Client: The target is a winged helix DNA-binding domain-containing protein from Ignicoccus: MAILLYLAAKGEVKFKTLCKDLKLTPGNAWSHLEKLQREGLIEMKRELPITGSKVSVRLTKKGYERADEILKVISELSNLRYLLSGALEGSEGSEGD

My starting nanobody, numbered sequentially along the chain rather than by an antibody scheme, is: QVQLQESGGGLVQAGGSLRLSCAASGSDSFFTRMGWYRQAPGKQRELVAHSVTRLNIKYADSVKGRFTISRDNAKNTVYLQMNSLKPEDTAVYYCNAVVDYNFDTSDDYWGQGTQVTVSS

Here is the predicted structure of the unmutated complex.
Amino acid sequence: MAILLYLAAKGEVKFKTLCKDLKLTPGNAWSHLEKLQREGLIEMKRELPITGSKVSVRLTKKGYERADEILKVISELSNLRYLLSGALEGSEGSEGD
Amino acid sequence: QVQLQESGGGLVQAGGSLRLSCAASGSDSFFTRMGWYRQAPGKQRELVAHSVTRLNIKYADSVKGRFTISRDNAKNTVYLQMNSLKPEDTAVYYCNAVVDYNFDTSDDYWGQGTQVTVSS
């Protein structure tokens, strides 16, 4: 989940940068990326096969669709929390105006 | 084959509001970015606002706090709510939509533009 949202925001990213930004070990990050690739959610491109530092990662169309579904749920939960805060304060939500 | 159709432009007095819409048609695409650019006479086209994801939104400094971008991905439609309009907001507003996923899919689409004129 976190990797998909990160890639949706970043677009194309190097593997090393992904590990740094998400605070993942290379082994752990690689395992997650391989699973996402098998599910058809990402692609990986190696520019220099001899050096692993040249691996780039991008979402597929399916990956972006999955990320959008996740973000839609997050947005809906955030809206629910807002409405509940308004109810506890005795006011209508902003959409009620 | 993808067509972007803008609407909602027009003439408005300073301090007024307009809501622009841009609907994409012609293919079943997921657009990774949708946004608005504008071009005033004699000036370069500039970014007004774009949305890469539901959470990754960028505004030009000159419109922050006055304009709000939103998207409805089910309709492949992007909106621009423009409040507190100023004469310097007068421009042709262009819709932009981008498909950019995988390493081999990158397409960039533009609307024909809609005129926004803000009078004193």

Where does it sit?

Consultant: Across the target's helices at Ala8, Ala9, Tyr64, Asp68 and Leu71, which meet CDR1 and CDR2, and its strands from Glu43 to Lys45 and Ser56 to Arg58, which meet CDR3. All structures and outcomes here are computed predictions, with no laboratory measurement behind them.

Client: What does V52F/D107Y do?

Consultant: This mutant is expected to be a stronger binder and becomes the baseline. In CDR2, Val52 only grazes target Ala8, whereas the larger Phe52 lies against Ala9 and Gly11, whose small size probably leaves room for a ring. Position 107 in CDR3 makes no lasting contact either way, so Phe52 is the likelier cause, though neither swap is tried alone.

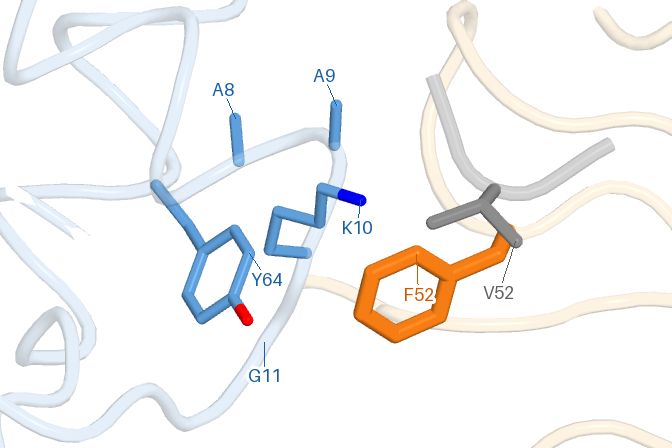
V52F near target Ala8, Ala9 and Gly11, with the old side chain gray, the new one orange and target residues blue. Each close-up shows one of several predicted models, with close polar atoms joined by dashes; a bond that most other predictions lack is treated as absent in the text.

Client: And D100N/Y101R?

Consultant: Expect a much weaker binder, with no reliable pose. In CDR3, Asp100 forms a salt bridge with target Arg58, and Tyr101 rests on Thr60, Lys61 and Tyr64. Removing a negative charge and adding a positive one may suit this basic patch poorly.

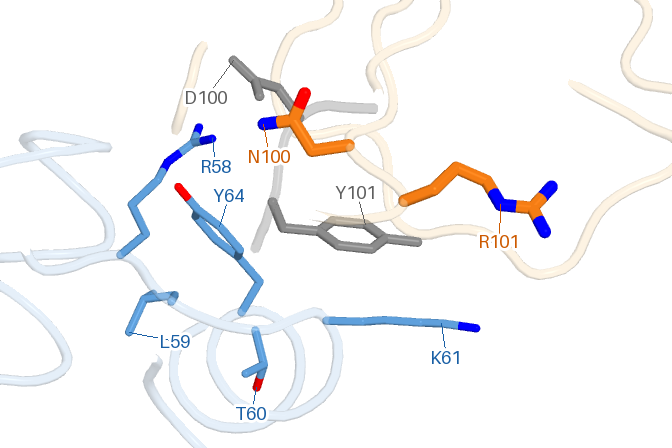
D100N/Y101R laid onto the baseline pose, by target Arg58, Lys61 and Tyr64.

Client: What about F30E/Y101R/N102S?

Consultant: Predicted binding is far weaker, and no pose is convincing. Phe30 in CDR1 covers target Tyr64, Glu65 and Asp68, where glutamate could be repelled. The mutant also gives up the Tyr101 ring and the Asn102 side chain, which hydrogen-bonds to target Glu43. The three effects can't be separated.

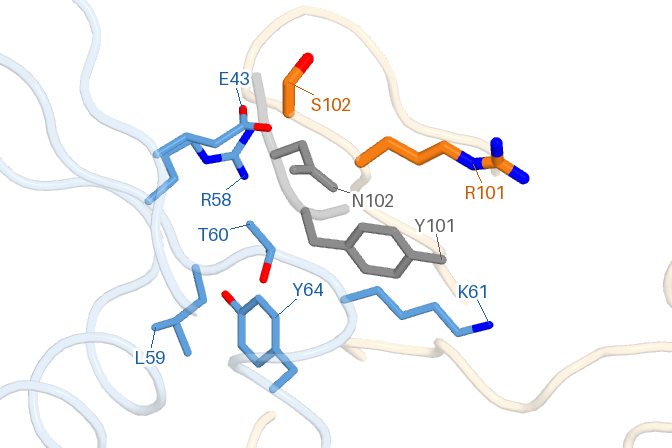
Y101R/N102S laid onto the baseline pose, near target Glu43, Arg58 and Lys61.

Client: F52L/R54W/L55R, all in CDR2?

Consultant: That is expected to be a weaker binder, its placement uncertain. It loses the Phe52 ring and Arg54's salt bridge to target Asp68. It also puts a charge where Leu55 meets target Ala8, Ala9 and Leu71, a plausible mismatch for that nonpolar surface.

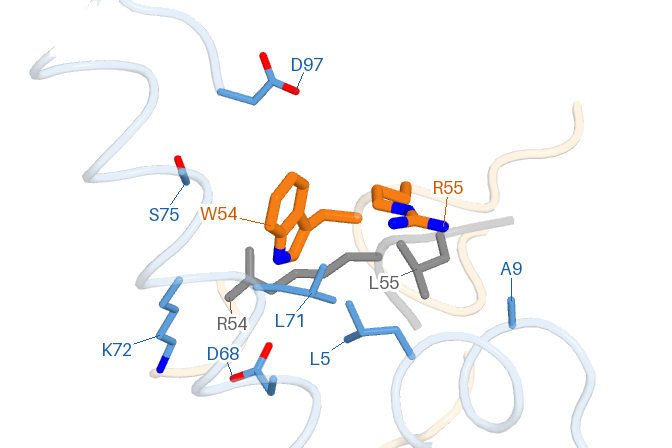
R54W/L55R near target Ala9, Asp68 and Leu71.

Client: How does T53S/Y101E fare?

Consultant: It should be a much weaker binder, and it finds no dependable pose. Thr53 in CDR2 hydrogen-bonds to the backbone of target Ala8 and nestles against Ala8 and Tyr64. Serine lacks its methyl group, while Glu101 trades a ring for a charge. Either could matter.

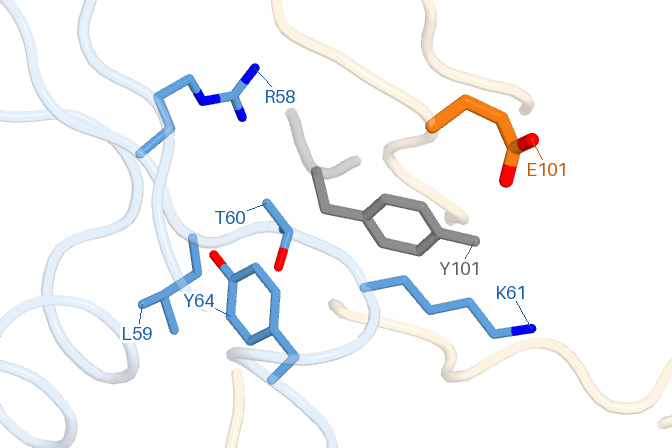
Y101E laid onto the baseline pose, by target Thr60, Lys61 and Tyr64.

Client: And S29A?

Consultant: A stronger binder is predicted, so this is the new baseline. Ser29 in CDR1 has no consistent contact, and Ala29 just brushes target Lys61. Its neighbor Asp28 gains a backbone hydrogen bond to that lysine, suggesting the loop settles differently.

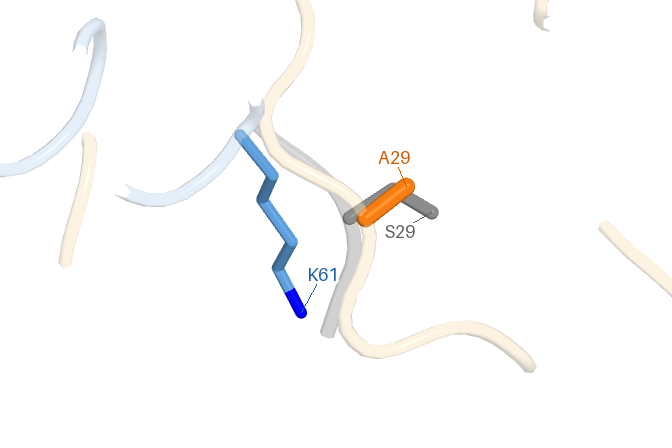
S29A beside target Lys61.

Client: What happens with F103E?

Consultant: The prediction is a far weaker binder without a credible pose. Phe103 in CDR3 lies among target Glu12, Glu43, Met44, Lys45, Ser56, Val57 and Arg58. A ring can cover the nonpolar stretches of those residues, whereas glutamate probably buries a charge near two other acids.

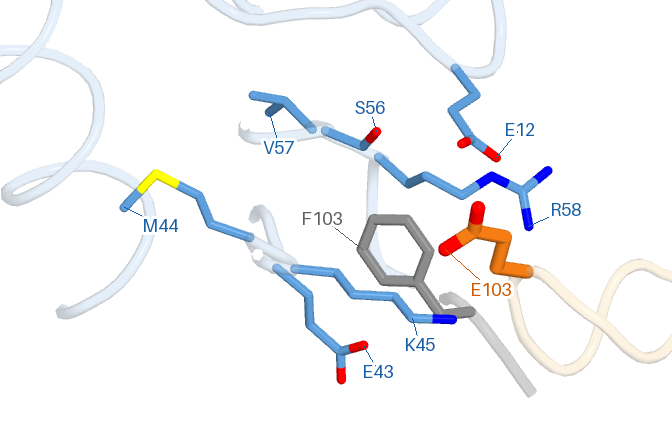
F103E laid onto the baseline pose, among target Glu12, Glu43, Lys45 and Arg58.

Client: N102S by itself?

Consultant: It is expected to be a weaker binder. Asn102 hydrogen-bonds to target Glu43, leans on Thr60 and makes backbone bonds with Arg58 and Leu59. The shorter serine only skims Glu43 and Arg58. A new salt bridge from binder Asp104 to target Lys45 apparently doesn't cover the loss.

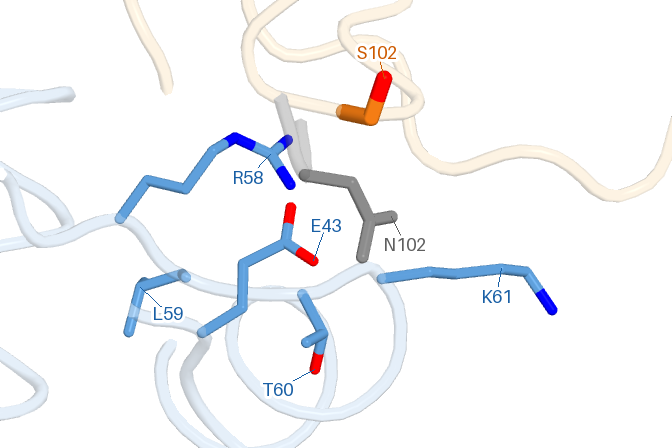
N102S near target Glu43, Arg58 and Thr60.

Client: T53S/L55F/D100G?

Consultant: Much weaker binding is expected, with no settled pose. Thr53 loses its methyl, a bulkier ring replaces Leu55 against target Ala8, Ala9 and Leu71, and glycine forfeits the salt bridge to target Arg58. Any of these may contribute.

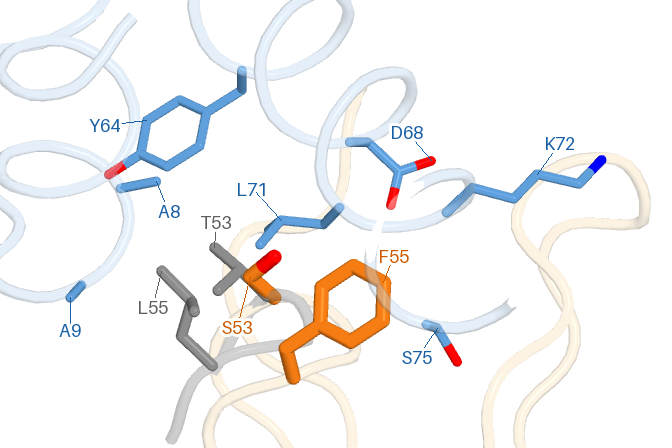
T53S/L55F laid onto the baseline pose, near target Ala8, Tyr64 and Leu71.

Client: How about F52T/T53L/Y101Q?

Consultant: Again the mutant is predicted to be a far weaker binder, and its position is unresolved. The rings at 52 and 101 both go, and Leu53 has no hydroxyl to offer the backbone of target Ala8.

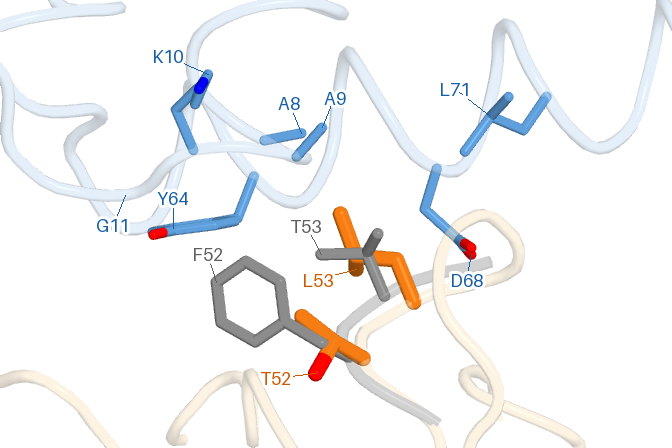
F52T/T53L near target Ala8, Gly11 and Tyr64.

Client: And A29V/F52Y/T53Y?

Consultant: Expect a much weaker binder that can't be placed with confidence. All three side chains grow: 29 near target Lys61, 52 over Ala9 and Gly11, and 53 against Ala8 and Tyr64. Crowding at 53 is plausible but unproven.

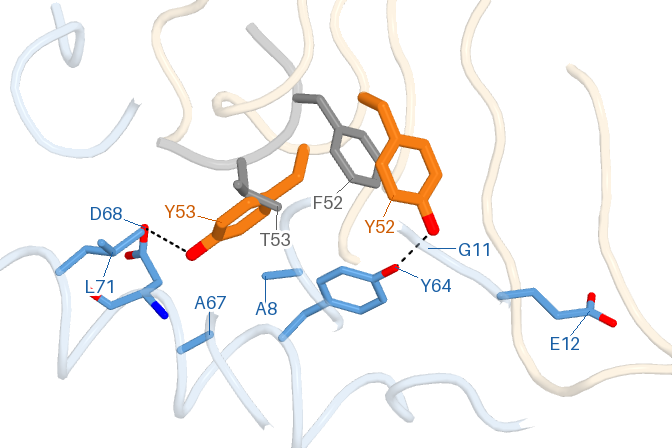
F52Y/T53Y near target Ala8, Gly11 and Tyr64.

Client: What does F30Y/N102S give?

Consultant: Predicted binding is about unchanged, and the baseline stays. Tyr30 keeps a ring on target Tyr64 and Asp68, loses Glu65 and adds a hydrogen bond to Asp68. Ser102 again sheds asparagine's bonds, and the binder's salt bridge to target Arg58 gives way to one with Lys45. Since N102S alone is predicted to weaken binding, Tyr30 seems to compensate.

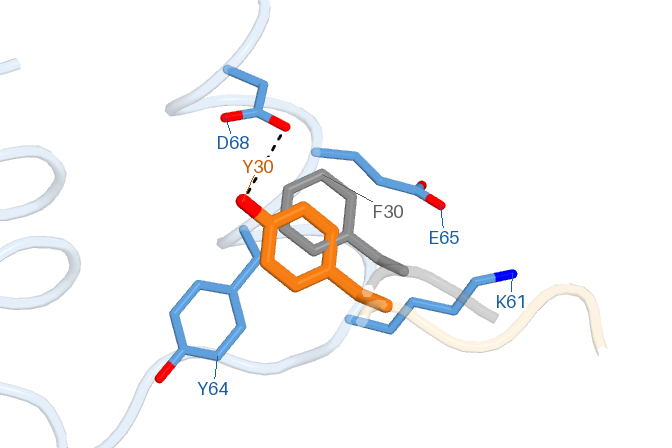
F30Y by target Tyr64, Glu65 and Asp68.

Client: F30Y/R54Y/Y101A?

Consultant: This one is expected to be a much stronger binder and takes over as the baseline. Tyr30 hydrogen-bonds to target Asp68, while Tyr54 gives up arginine's salt bridge but still lies on Asp68 and Leu71. Ala101 drops the contacts with target Thr60, Lys61 and Tyr64 and merely grazes Arg58.

Elsewhere, Phe52 gains target Ala8 and Asp104 pairs with target Lys45, but the salt bridges from Asp28 and Asp100 go, as does Asn102's bond to target Glu43. The contacts don't fully explain so large a gain, and no single swap can claim it. Evidently Tyr101 is dispensable here, so losing its ring may not explain the earlier setbacks.

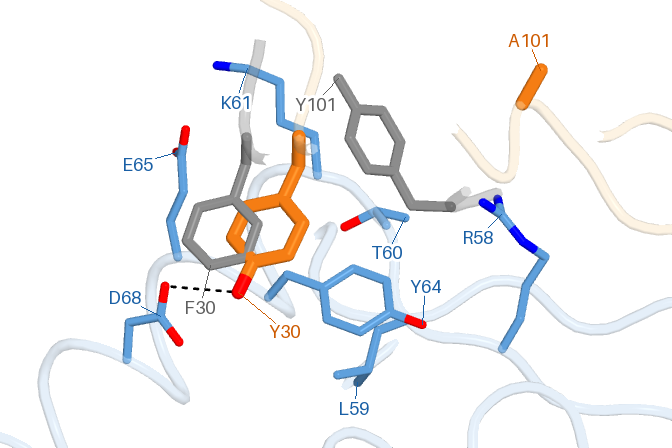
F30Y/Y101A near target Arg58, Tyr64 and Asp68.

Client: What about L55F alone?

Consultant: It comes out as a far weaker binder in the prediction. Phe55 touches the same target residues as leucine, Ala8, Ala9 and Leu71, but Phe52 loses Ala8. The extra bulk may nudge CDR2 out of its fit.

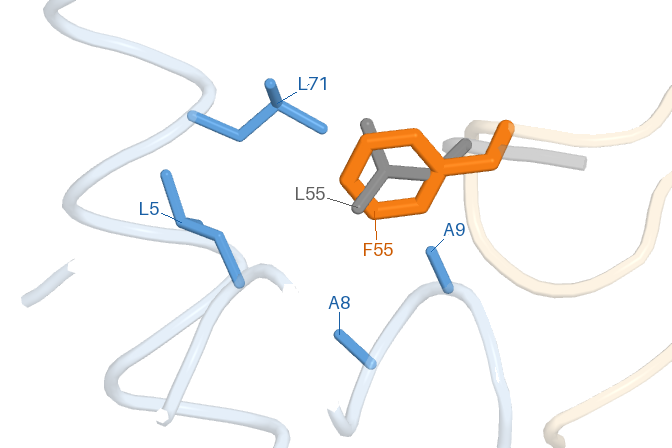
L55F by target Ala8, Ala9 and Leu71.

Client: F52S/F103M?

Consultant: A much weaker binder is expected, with no trustworthy pose. Serine is probably too small to cover target Ala8, Ala9 and Gly11, and flexible methionine may fit the strands less well than a flat ring. Their shares of the loss are unknown.

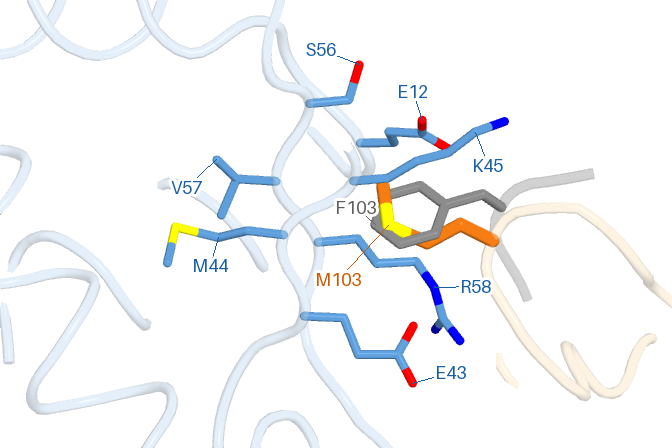
F103M among target Glu43, Met44, Lys45 and Arg58.

Client: And D28I/Y54F/L55K?

Consultant: Binding is predicted to be far weaker, and the pose is unclear. Asp28 only brushes target Lys61, and Phe54 retains the ring that lies on target Asp68 and Leu71. Lys55, a charge on a nonpolar patch, is the likeliest cause, though it isn't isolated.

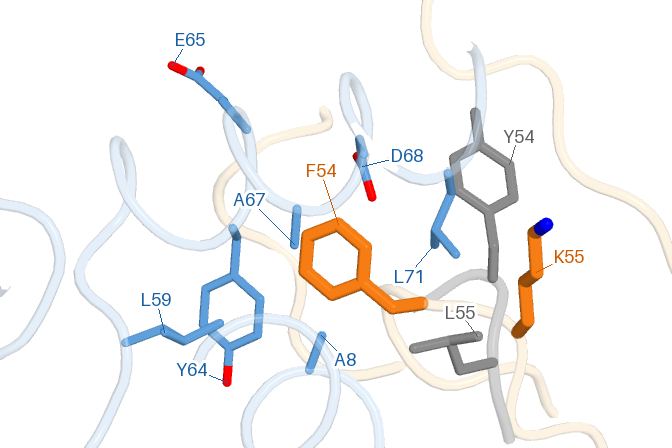
Y54F/L55K laid onto the baseline pose, near target Ala8, Asp68 and Leu71.

Client: T53S on its own?

Consultant: It is expected to be a much weaker binder. Ser53 keeps the hydrogen bond to the backbone of target Ala8 but no longer presses against Ala8 and Tyr64, and Phe52 also loses Ala8. The methyl appears to fill an important gap, which may partly explain the earlier mutants containing this swap.

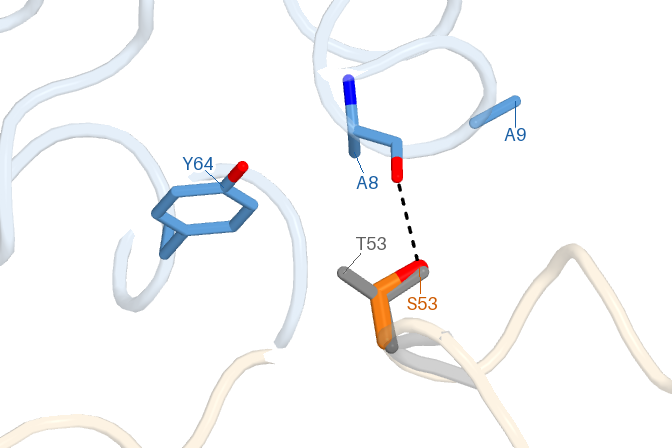
T53S by target Ala8, Ala9 and Tyr64.

Client: Which design is best overall?

Consultant: The one carrying S29A/F30Y/V52F/R54Y/Y101A/D107Y: QVQLQESGGGLVQAGGSLRLSCAASGSDAYFTRMGWYRQAPGKQRELVAHSFTYLNIKYADSVKGRFTISRDNAKNTVYLQMNSLKPEDTAVYYCNAVVDANFDTSYDYWGQGTQVTVSS

It is expected to be a much stronger binder than the start, although its modelled interface is only moderately confident.

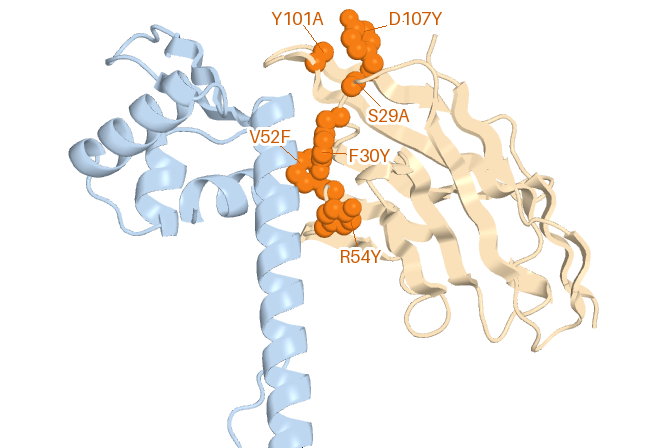
The final complex, with the target pale blue, the binder pale orange and side chains that differ from the start as orange spheres.

Client: So what does this target want from a binder?

Consultant: The predictions favor a close fit from CDR2 around target Ala8 and Ala9: a ring at 52, threonine with both hydroxyl and methyl at 53, and leucine at 55. The best design also sets tyrosines at 30 and 54 against target Asp68, with Tyr30 supplying a hydrogen bond. In CDR3, they favor Phe103 on the strands and asparagine over serine at 102, while 101 can be small.

They argue against shrinking 53, enlarging 55 or putting an acid at 103 and, less certainly, against a charge at 55 or 101. Several salt bridges disappear as predicted binding improves, so shape appears to matter more than keeping every charge pair.